Q: The target is a bacterial ParB/Sulfiredoxin domain-containing protein: MKPPLRRIHSDQTLEAGSNGVALEYWRKQPTDDIVNSLQPGQPEPLTVTSDGRILNGNTRIKVLEERGFDVNSLPREVLP

The starting binder is a nanobody, numbered sequentially along its chain: EVQLVESGGGLVQAGGSLRLSCVASGITISTTWMAWYRQPPGNERDWVATIHLKRIYYADSVKGRFTVSRDNAKNTLYLQMNSLEPEDTATYYCWDDSFDIWGQGTLVTVSS

In silico complex, binder last:
């Protein structure tokens, strides 16, 4: 069983600055496109630590959670 | 290891121009969300510009004066700053969203 994903950025952090720009971009994308962008082998795959902390994908995961998607089912690249 | 190194800062007269560089290693900048921020003396860090793929976004205070570009072969992000004003004085930082890392910064001082 994989540990739950844990965003390293607060909601406030994700709503501001460059993160806020990225968040607005992903909120306009279809769910399938966001999910595909996170797959292993993609340029920016969902990347996590062994305990589930998100190293890459925080904004996209936030959008998928807003849409009710089961983010914990997504495949992950695990870094040491 | 992921590393960002800024350079190109210095002292410039108001109305002048500078080009900043951010050399990245350990990541491919052509596909990641990257940004320029600046921290004026004694103040919080302010967002300046963001680039992802072919999309570039600017803070209102720099639109028309600053231009972001990228050289994928050199894995380098640039910030061309024109029509500089004393209010642009700050330490400028390159930032990478994927690993949430910052460079060490490069100081830009704009004199009257």
């Amino acid at each position: 069983m994989k540990p739950p994903l844990r965003r390293i950025h607060s909601d406030q952090t994700l709503e501001a600055g460059s993160n806020g720009v990225a968040l607005e971009y992903w909120r306009k994308q279809p769910t399938d496109d966001i999910v595909n962008s996170l797959q292993p082998g993609q340029p920016e795959p969902l990347t996590v630590t062994s305990d589930g902390r998100i190293l890459n994908g925080n904004t996209r995961i936030k959008v998928l959670e807003e849409r009710g998607f089961d983010v914990n089912s997504l495949p992950r690249e695990v870094l040491p | 290891e992921v590393q960002l190194v800024e350079s190109g800062g210095g002292l410039v007269q108001a109305g002048g121009s500078l080009r900043l560089s951010c050399v990245a290693s350990g990541i491919t900048i052509s596909t990641t969300w990257m940004a320029w921020y600046r921290q004026p003396p004694g103040n919080e860090r302010d967002w300046v510009a963001t680039i992802h793929l072919k999309r570039i976004y600017y803070a209102d205070s720099v639109k028309g004066r600053f231009t972001v570009s990228r050289d994928n072969a050199k894995n380098t992000l640039y910030l061309q700053m024109n029509s500089l004003e004393p209010e642009d004085t700050a330490t400028y930082y390159c930032w990478d969203d994927s690993f949430d890392i910052w460079g060490q910064g490069t100081l830009v001082t704009v004199s009257s």

How does it sit?

A: Every structure and every effect on binding here is a computed prediction, not a measurement. The binder's W33, Y37, W47, T50, R55, Y57 and W95 gather around the target's helical stretch from S18 to Y25. Farther out, binder T31 rests on target P43, and binder D100 hydrogen-bonds to target H9.

Q: What does T31V do in CDR1, where the threonine lies against target P43?

A: It is predicted to be damaging, and the design has no reliable binding pose. Valine has nearly the same shape but no hydroxyl, so polarity may matter here.

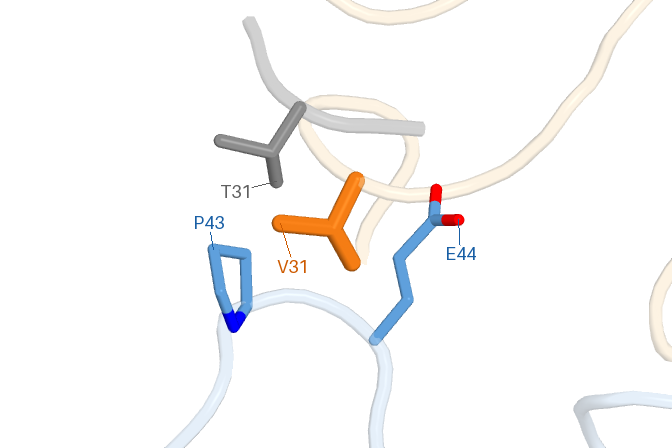
T31V near target P43 and E44, with the old side chain gray, the new one orange and target residues blue. Throughout, dashed lines are the polar contacts of just the one model drawn; some don't hold up in repeat predictions, and the text doesn't count them.

Q: And T31D, at that same contact with P43?

A: This replacement is predicted to be tolerated, with no real gain, so the parent, the best design so far, stays. Aspartate keeps the contact, and the backbone of binder W33 gains a hydrogen bond to target E44. A small polar residue seems sufficient.

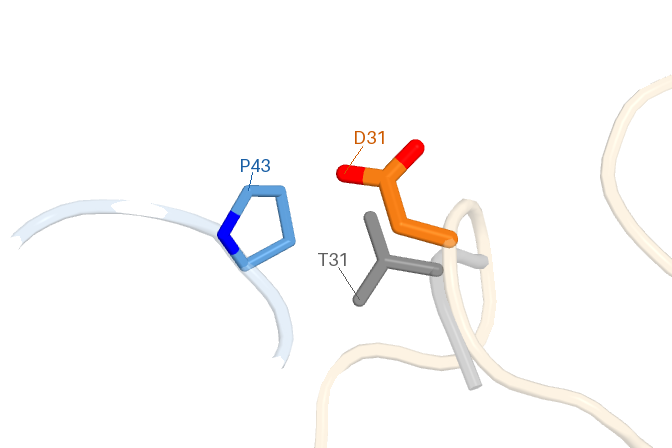
T31D beside target P43.

Q: In CDR2, R55 leans on target Y25. What about R55Y?

A: The prediction is that it is damaging, leaving no dependable pose. Arginine's flexible, positively charged side chain may suit that aromatic ring better than a rigid tyrosine does.

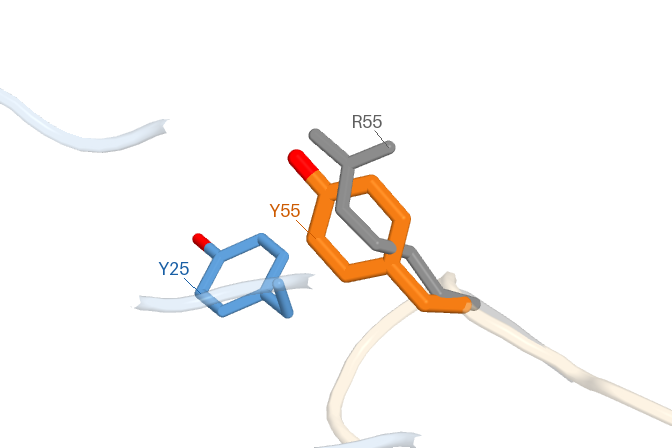
R55Y overlaid on the parent's pose, with target Y25.

Q: W95 in CDR3 covers target S18 and N19. How does W95L fare?

A: It is predicted to be tolerated, though it is not kept. Leucine makes no lasting contact, and binder T50's packing on S18 and D100's bond to H9 disappear. Binder D97 now hydrogen-bonds to S18 and F99 meets target L55, which may compensate.

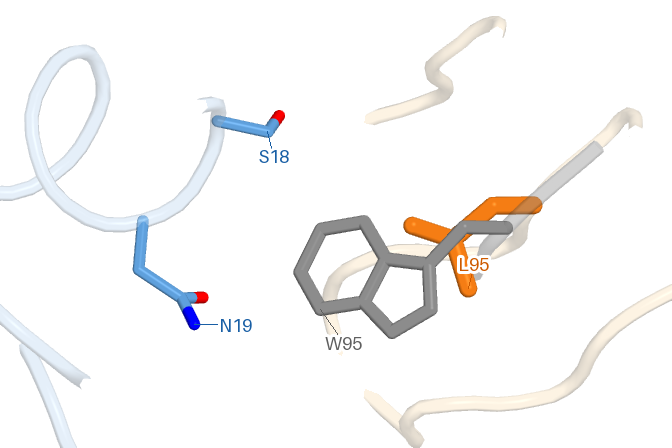
W95L with target S18 and N19.

Q: The binder's H52 only grazes target E44. What comes of H52Y?

A: It is predicted to be strongly advantageous, and this design becomes the parent. Tyrosine packs against target Y25, and binder T31 gains a hydrogen bond to E44, although D100 loses its bond to H9. The larger ring probably helps by extending the aromatic cover over Y25.

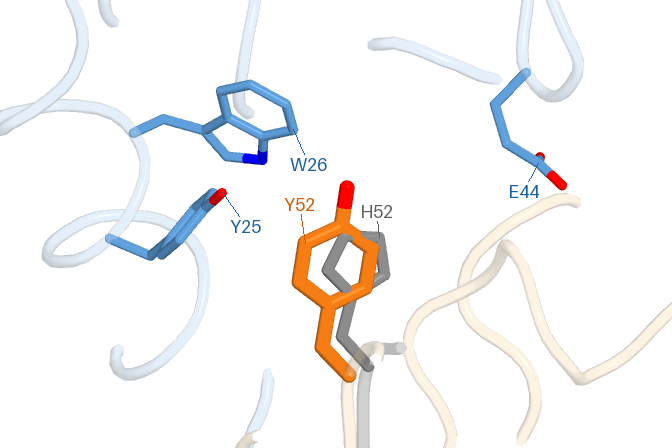
H52Y among target Y25, W26 and E44.

Q: W33 in CDR1 spans target V21, A22 and Y25. What happens with W33F?

A: In this parent it is predicted to be severely damaging, with no credible pose. A smaller ring may cover the helix less well, though nothing in the contacts confirms that.

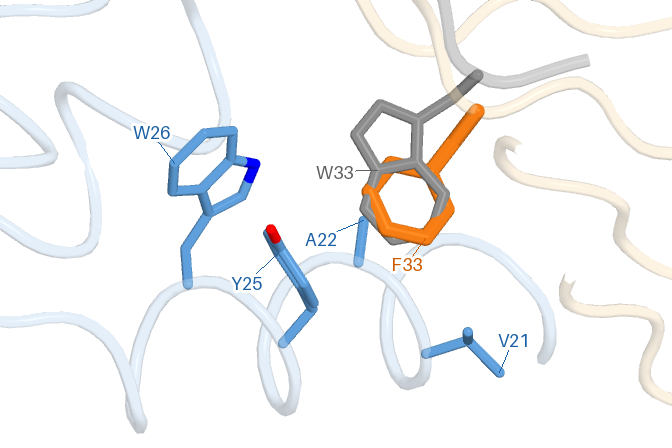
W33F with target V21, A22, Y25 and W26.

Q: Binder T50 both packs against and hydrogen-bonds to target S18. What of T50V?

A: The design loses any trustworthy pose, and the replacement is predicted to be highly damaging. Valine keeps the bulk but cannot form that bond, which suggests the hydroxyl is what counts.

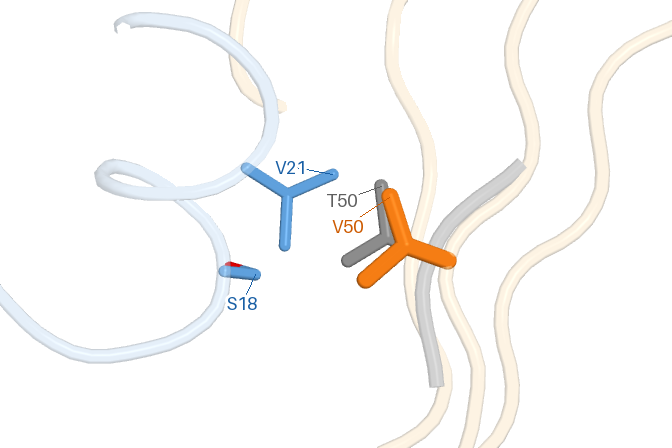
T50V beside target S18 and V21.

Q: D97 in CDR3 just brushes target N19. How about D97E?

A: It is predicted to be tolerated, and the parent is unchanged. The longer side chain reaches a hydrogen bond with target T59, but the cost of taking a charge out of water may offset it.

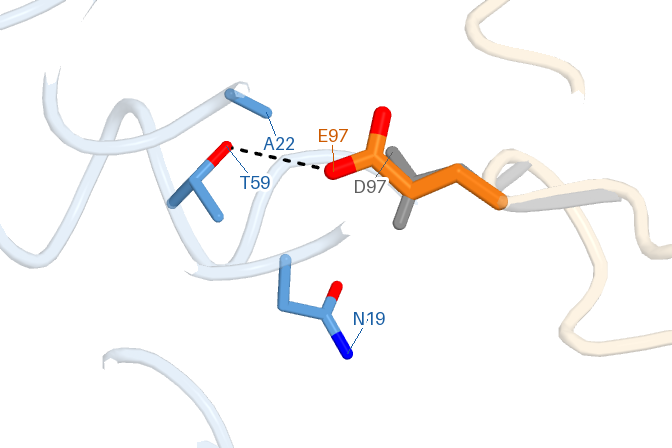
D97E with target N19, A22 and T59.

Q: Binder T32 has only glancing contact with target E44. What does T32N do?

A: It is predicted to be damaging. Asparagine touches E44 just as faintly, so the contacts do not explain the drop.

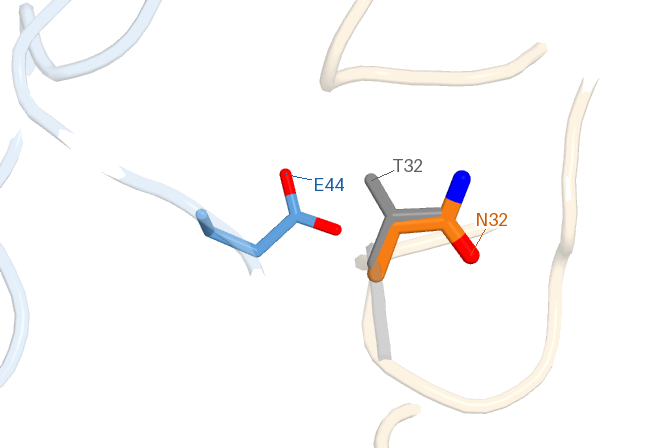
T32N near target E44.

Q: And D97Q, for the aspartate that brushes target N19?

A: This one is predicted to be advantageous and joins H52Y in the parent. Glutamine lightly touches target S18, N19, A22 and T59, while binder T31's bond to E44 goes. Since the similarly sized glutamate brings no gain, removing the charge is the likelier cause.

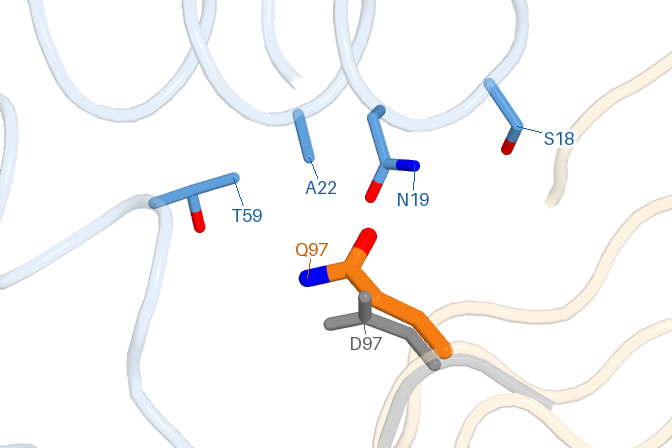
D97Q among target S18, N19, A22 and T59.

Q: W33 still rests on target V21, A22 and Y25. How does W33F fare in this parent?

A: Here it is predicted to be tolerated, but with no improvement, tryptophan stays. Phenylalanine packs on target A22, Y25 and W26, and binder T31 contacts and hydrogen-bonds to E44. Only D97Q separates the two W33F designs, so the need for the larger ring appears to depend on context.

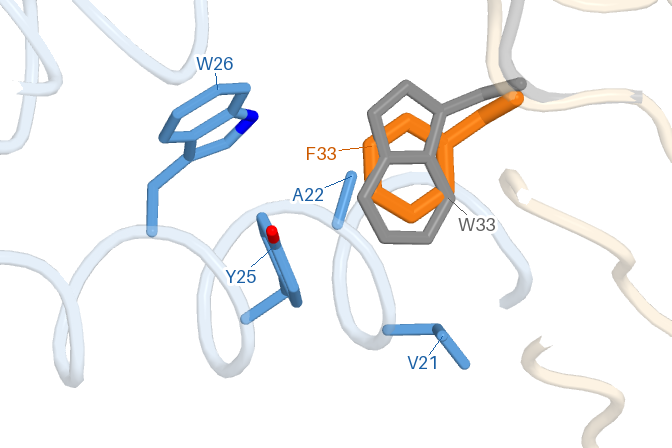
W33F with target V21, A22, Y25 and W26.

Q: What about T31M, where the threonine sits on target P43?

A: The replacement is predicted to be damaging, even though methionine keeps that contact. Both nonpolar options fall behind threonine and aspartate, pointing to a preference for a small polar side chain.

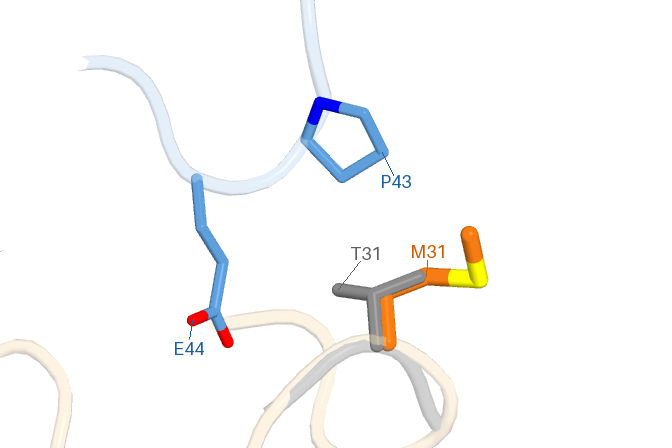
T31M near target P43 and E44.

Q: D100 in CDR3 now scarcely reaches target H9. What follows from D100Y?

A: It is predicted to be advantageous and is carried forward. Tyrosine packs on target H9 and N19 and hydrogen-bonds to N19. Binder Q97 also packs on and bonds to N19, and T32 bonds to target E44. A ring with a polar tip probably suits this spot by offering both surface and a bonding partner.

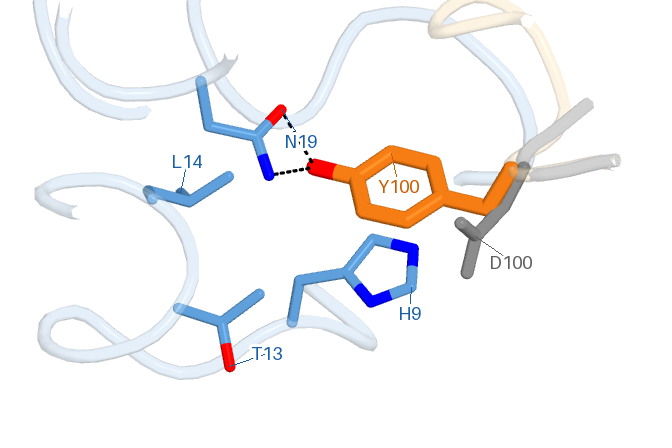
D100Y with target H9, T13, L14 and N19.

Q: What does W33Q do in place of the ring over target V21, A22 and Y25?

A: It is predicted to be very damaging, and no convincing pose remains. This largely nonpolar patch seems to need an aromatic side chain, with even phenylalanine sufficing in only one of two parents.

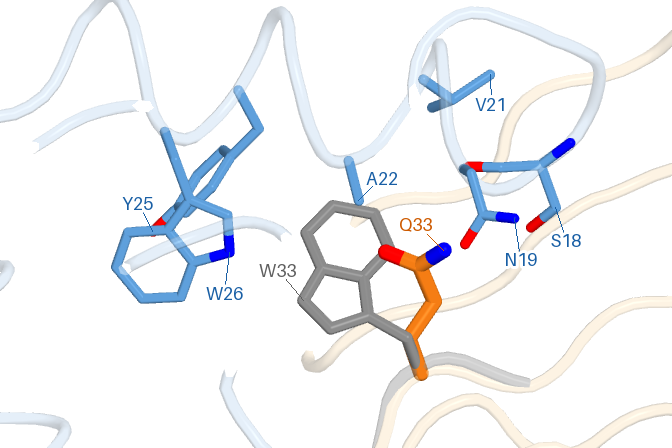
W33Q overlaid on the parent's pose, with target S18, N19, V21, A22, Y25 and W26.

Q: F99 in CDR3 lies against target L55 and N56. And F99I?

A: A large loss: it is predicted to be damaging. Isoleucine holds no stable contact, and binder T32 goes from hydrogen-bonding with target E44 to merely packing on it. The shorter, branched side chain probably lacks the ring's reach.

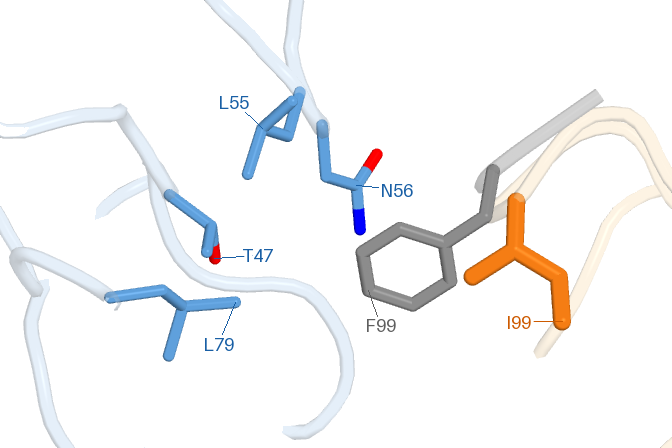
F99I with target T47, L55, N56 and L79.

Q: Y57 in CDR2 covers target V21. How does Y57E turn out?

A: It is predicted to be badly damaging, without a reliable pose. A carboxylate is presumably a poor substitute for a ring against nonpolar valine.

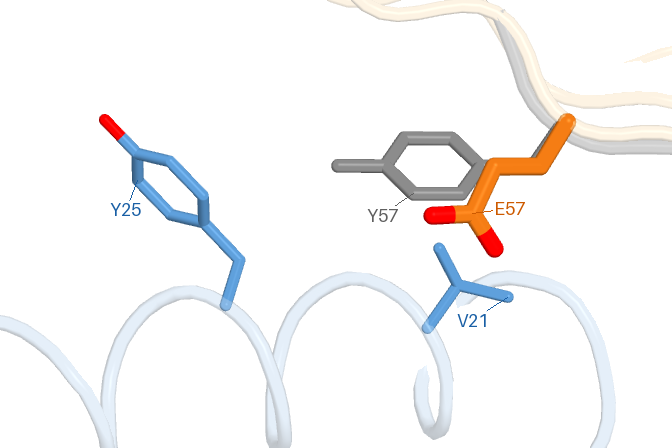
Y57E overlaid on the parent's pose, with target V21 and Y25.

Q: Binder S98 hydrogen-bonds to target E44. What about S98F?

A: It is predicted to be damaging. Phenylalanine packs on target E44, P45 and N56, but cannot replace the hydroxyl's bond. Binder Q97 lets go of target N19, and F99 trades target L55 for L79. The added bulk likely displaces CDR3.

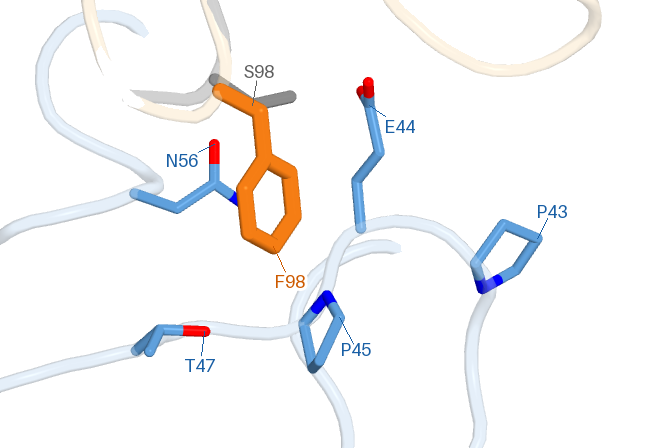
S98F among target P43, E44, P45, T47 and N56.

Q: Which design comes out best overall?

A: H52Y/D97Q/D100Y, which has a confidently modelled interface and is predicted to bind far better than the start: EVQLVESGGGLVQAGGSLRLSCVASGITISTTWMAWYRQPPGNERDWVATIYLKRIYYADSVKGRFTVSRDNAKNTLYLQMNSLEPEDTATYYCWDQSFYIWGQGTLVTVSS

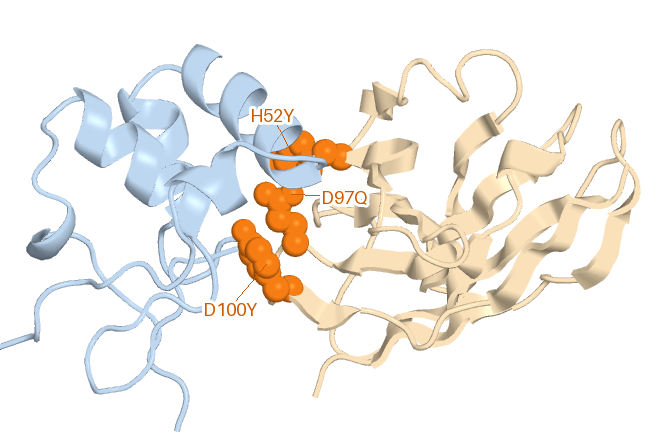
The final complex, with the target pale blue, the binder pale orange and the changed side chains as orange spheres.

Q: What does this target want from a binder?

A: The predictions favor aromatic cover over the target's V21, A22 and Y25, supplied by binder W33, Y52 and Y57, with R55 alongside. They favor hydroxyls at binder 50 and 98 to bond with target S18 and E44, and neutral hydrogen-bonding partners for target N19, namely Q97 and Y100. Binder 99 does better with a ring against target L55 and N56, 31 with a small polar residue, and 32 with threonine than asparagine. Position 95 accepts leucine in the starting design. Binder Y37 and W47 also contact target S18, but are untested.

The changes to avoid are swapping the rings at 33, 57 or 99 for the nonaromatic residues tried, removing the hydroxyl at 50, and placing nonpolar residues at 31, tyrosine at 55 or a bulky ring at 98.